The target is an archaeal PRC-barrel domain-containing protein, possibly a single domain of it: MTRKYIIARQLGGKAVITASGEKIGRLDDVVVNEVTGGLVSILVEPEPSAKANMPYPKDERGYCQIPYDRVNAVGEMVVIRDID

The starting design is an antibody Fv: VH: QVQLQQSGPELVRPGVSVKISCKGSGHTSTIYLIHWVRQSHVKSLEWIGVINPALDFINYNQRFKGKATMTVDKSSSTAYLELARLTSEDSAIYYCSRSSFVSPVPLEYWGQGTTLTVSS VL: DIMLTQSPLSLPVSLGDQASISCRSSQGIDEDDGDSYFEWYLQKPGQSPKLLIYKISNRASGVPDRFSGSGSGTDFILKISRVEAEDLGVYYCFQVSDTPITFGGGTKLEIK

Each chain is numbered sequentially. Binder residues carry HC (heavy chain) or LC (light chain), and all others belong to the target. Every structure and every effect on binding here comes from a computer model's assessment, and nothing has been measured.

The design sits around the target's V35–L39 loop. HC F101 packs against V32, G38, L39 and V74 and forms a backbone hydrogen bond with L39. HC N52 and HC N59 hydrogen-bond to the backbone of G37 and V35, respectively, while HC I31, HC L55 and HC F57 cover nearby nonpolar surface. The light chain touches V35 and Y68. This design is the current lead until a variant surpasses it.

What happens with HC F57S, LC D33N, LC Y37D and LC S97V?

Predicted binding is weaker. The HC F57 ring lay against I6, E34, T36 and G37, and the small, polar serine keeps none of those contacts. LC D37 gains a salt bridge to R3, which may be too little compensation.

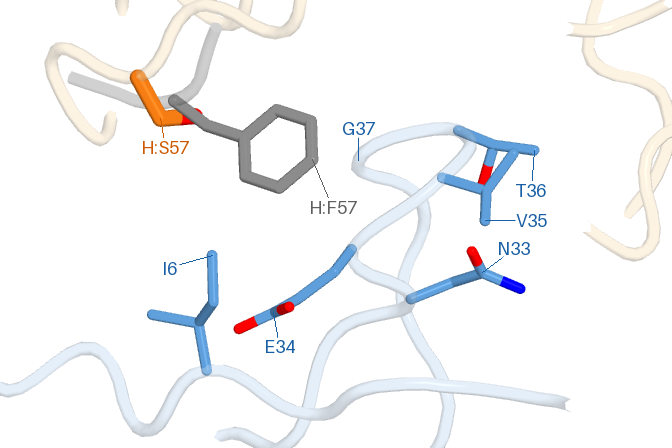
HC F57S beside target I6 and E34–G37, with the old side chain gray, the new one orange and target residues blue. Only one of the repeated predictions is pictured each time, with dashes for its possible hydrogen bonds; the text goes by what most predictions agree on, which may be fewer bonds.

How do LC D35N and LC T99F fare?

They are expected to reduce affinity sharply. LC D35 grazed Y68 and LC T99 rested on V35, but the variant cannot be placed reliably. A bulky ring might crowd V35, though the lost charge could also matter.

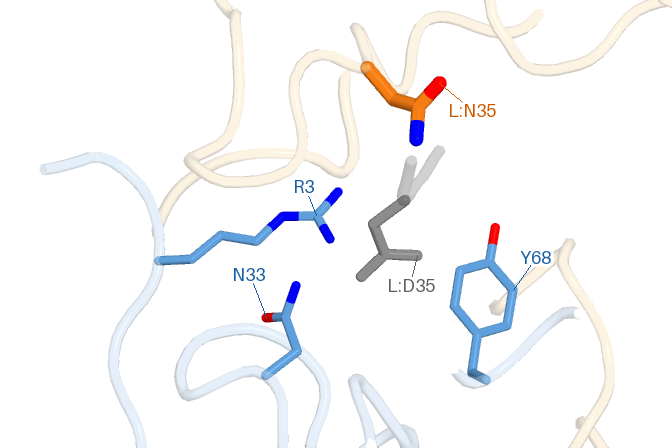
LC D35N near target R3, N33 and Y68, overlaid on the earlier pose.

What about HC N52L, HC D56G, HC F101L and HC V102I?

Predicted binding is much weaker, and the pose is uncertain. Leucine and glycine lack the side-chain groups that hydrogen-bonded to G37 and Q10, and the ring beside L39 is gone too. No single substitution can be blamed.

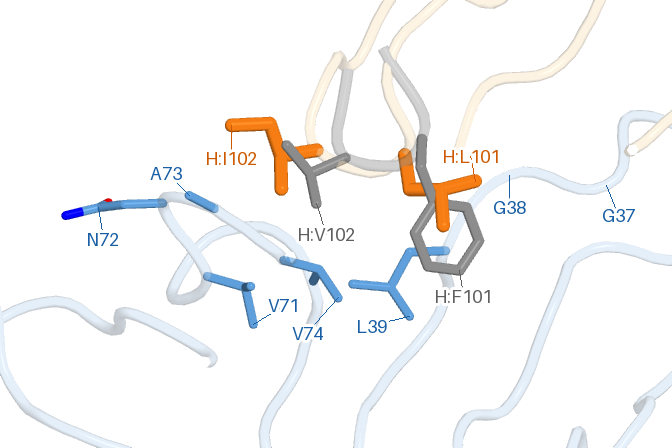
HC F101L and HC V102I near target G37–L39 and V71–V74, overlaid on the earlier pose.

What do HC N59G and LC S36P do?

The pair is predicted to impair binding severely. Glycine gives up the hydrogen bond to V35, and the HC N52 bond to G37 also disappears, although HC H35 gains one to T36. LC position 36 has no steady contact either way, so any effect of the proline is probably indirect.

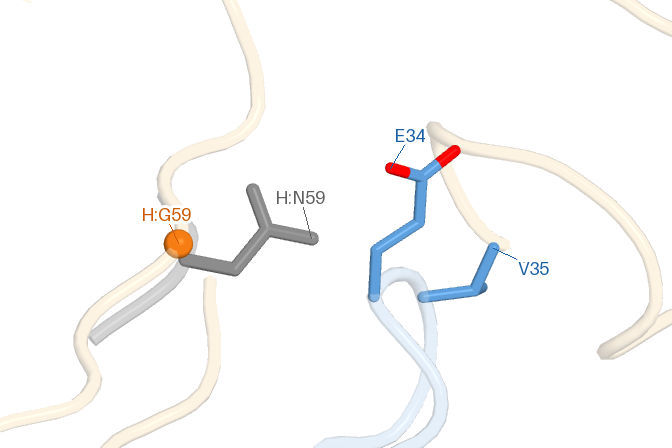
HC N59G beside target E34 and V35.

How does a variant with HC V50L and LC D33I compare?

Predicted binding is about the same. The longer leucine touches G37 as well as T36, and HC I31 gains a backbone bond to V74. Those gains may be offset by the loss of some neighboring packing and of the HC N52 bond to G37. Neither substitution is kept.

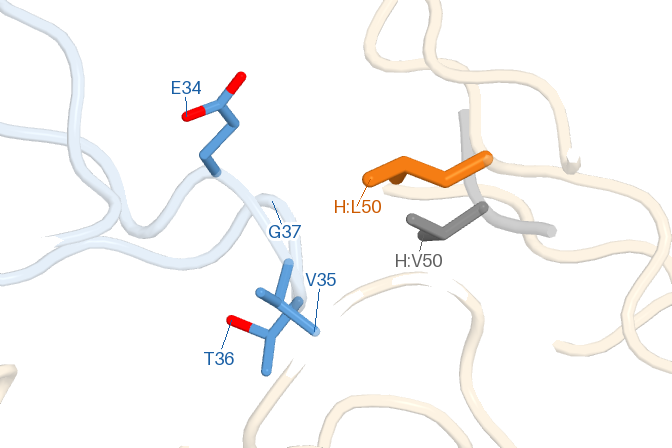
HC V50L beside target E34–G37.

What follows from HC F101Q, LC D33W, LC D35Q and LC T99L?

A large drop in affinity is expected, and no dependable pose emerges. Polar glutamine seems ill suited to the greasy patch of V32, L39 and V74, but the light chain also changes beside Y68 and V35.

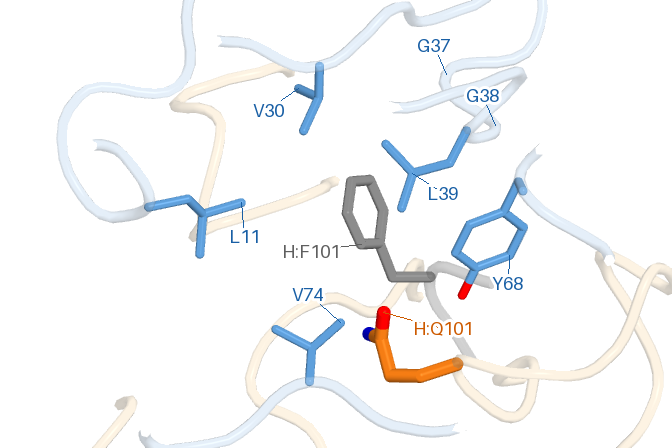
HC F101Q among target L11, V30, L39 and V74.

And HC N59L with LC S97K?

Predicted binding is far weaker, with the placement unresolved. Both original residues sat by V35. Leucine cannot reproduce the asparagine's hydrogen bond to it, while lysine brings length and charge to a spot serine only brushed.

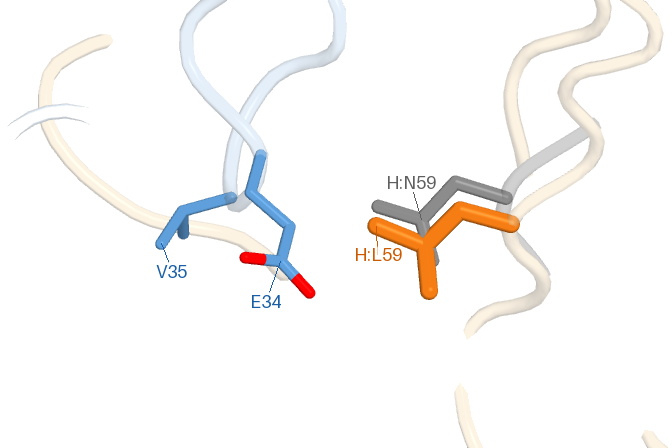
HC N59L near target E34 and V35.

What is the effect of LC D30L and LC G34A?

Expected affinity hardly moves. Neither position had a steady contact, and now the leucine packs against R3 and the alanine against Y68. Extra packing here seems to add little, and the current lead stays.

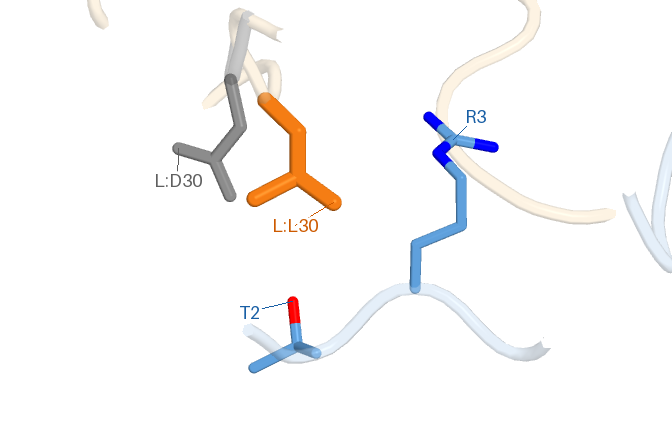
LC D30L beside target T2 and R3.

What comes of HC L33F, HC L55Y, HC F101M and LC S36D?

They are predicted to impair binding greatly, leaving no trustworthy pose. Larger rings replace the leucines that lay against G37–G38 and against A8, L11 and V32. Crowding is plausible, as is a cost from trading the HC F101 ring for flexible methionine.

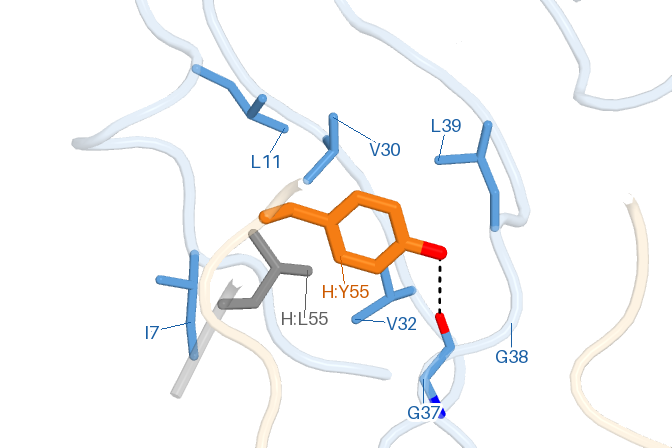
HC L55Y near target I7, L11, V30 and V32.

How do HC N52H and HC F101T perform?

Predicted binding is again much weaker, and the fit cannot be determined. Histidine may not match asparagine's hydrogen-bond geometry at G37, and threonine is probably too short to span V32, L39 and V74.

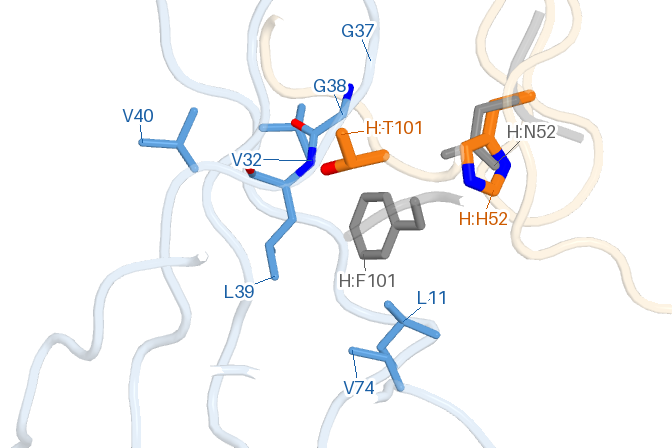
HC F101T and HC N52H near target V32, G37–L39 and V74, overlaid on the earlier pose.

What happens with HC L55V, HC D56R, LC S97I and LC T99S?

This set is expected to enhance affinity, and it becomes the current lead. Valine loses V32 but still covers A8 and L11, and its backbone hydrogen-bonds to Q10. Arginine packs against Q10 in place of the aspartate's hydrogen bond. LC I97 reaches M1, while LC S99 eases away from V35. Their separate contributions are unknown.

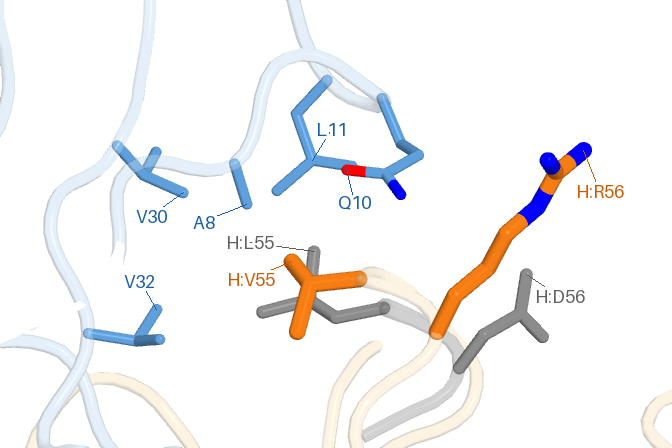
HC L55V and HC D56R beside target A8, Q10, L11 and V32.

What about HC L33F and LC I101F?

Against the current lead, predicted binding is far weaker, with no credible pose. The original side chains lay on T36–G38 and V35, respectively. Glycines let a partner approach the backbone closely, so there may be no room for a ring at HC position 33.

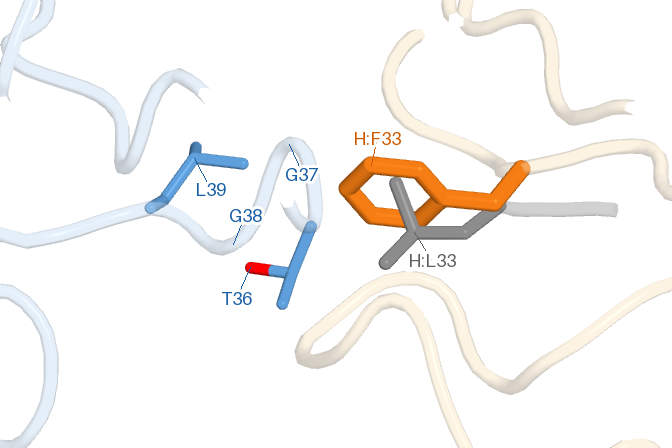
HC L33F near target T36–L39.

What do HC P106E and LC P100S bring?

They are predicted to improve binding, and both are carried forward. Neither position touches the target steadily in the lead or the variant, so direct contacts do not explain this. Removing prolines may let the loops resettle: HC V55, HC V102 and HC P104 gain packing on V32, V71 and T36, respectively, though some other contacts fade.

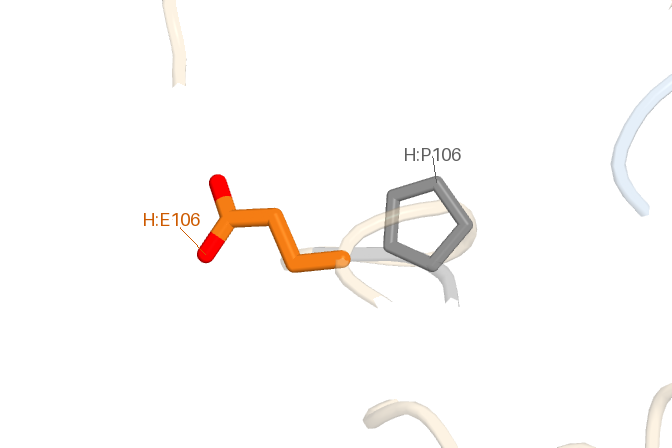
HC P106E, with the old binder overlaid on the new pose and no target residue close enough to draw.

How do HC F57I and HC V102I fare together?

Predicted binding is stronger, and this variant becomes the current lead. HC I57 keeps I6, E34 and G37 while releasing V35 and T36, suggesting that a nonpolar side chain can serve without a ring. The longer HC I102 touches N72 as well as V71, and LC D35 gains a hydrogen bond to Y5.

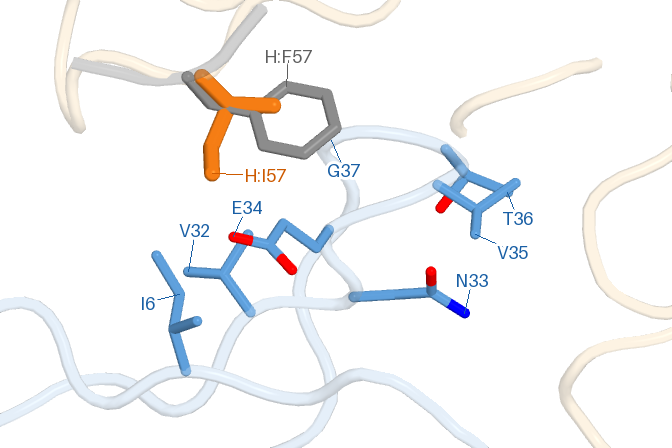
HC F57I beside target I6 and V32–G37.

What results from HC I31R, HC I57T, HC F101A and LC D33A?

The variant is expected to reduce affinity greatly, and its pose shifts. Arginine leaves L11 and V74 for Y68, and threonine only skims I6 and G37. HC A101 keeps the backbone bond to L39 but loses L11, V32, G38 and V74. LC A33 forfeits a salt bridge to R3. The backbone bond alone appears unable to hold the arrangement.

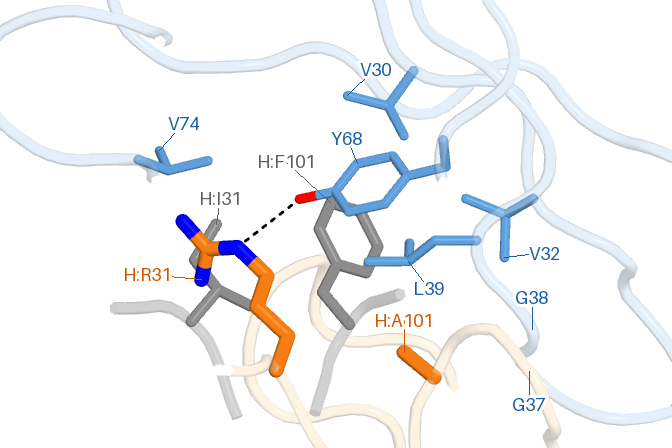
HC F101A and HC I31R near target V32, L39, Y68 and V74.

And HC S29H with HC V55N?

Predicted binding is much weaker, and the pose is left in doubt. HC S29 only skirted V74–E76, whereas HC V55 packed against A8, L11 and V32. A polar amide probably suits that patch poorly, although the larger histidine may contribute.

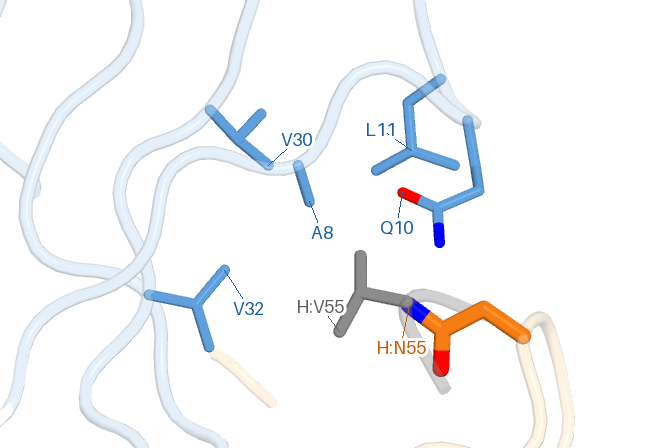
HC V55N near target A8, Q10, L11 and V32, overlaid on the earlier pose.

The best design overall carries HC L55V, HC D56R, HC F57I, HC V102I, HC P106E, LC S97I, LC T99S and LC P100S. Its modelled interface is confident, and its predicted binding is far stronger than the starting design's: VH: QVQLQQSGPELVRPGVSVKISCKGSGHTSTIYLIHWVRQSHVKSLEWIGVINPAVRIINYNQRFKGKATMTVDKSSSTAYLELARLTSEDSAIYYCSRSSFISPVELEYWGQGTTLTVSS VL: DIMLTQSPLSLPVSLGDQASISCRSSQGIDEDDGDSYFEWYLQKPGQSPKLLIYKISNRASGVPDRFSGSGSGTDFILKISRVEAEDLGVYYCFQVIDSSITFGGGTKLEIK

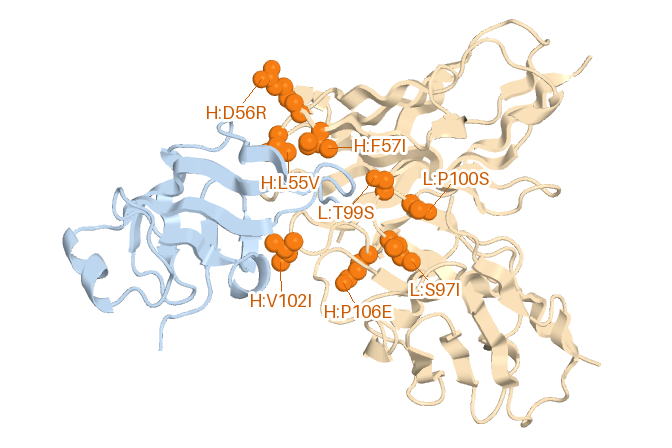
The final complex, with the target pale blue, the binder pale orange and side chains that differ from the start as orange spheres.

For this target, the predictions favor nonpolar cover over L11, V32, L39 and V74, with backbone hydrogen bonds along V35–L39. HC F101 supplies both. Every variant replacing it fared far worse, though always alongside other substitutions. Around it, the favored residues are branched and aliphatic: HC I31 on L11 and V74, HC L33 on G37, HC V55 on A8, L11 and V32, HC I57 on I6, and HC I102 on V71. The amides of HC N52 and HC N59 suit the exposed backbone of G37 and V35, while acidic LC D33 and LC D35 complement R3.

The predictions argue against polar residues at HC positions 55 and 57, rings at HC positions 33 and 55, and large side chains at LC position 99. Because substitutions always came in groups, each of these preferences remains an inference.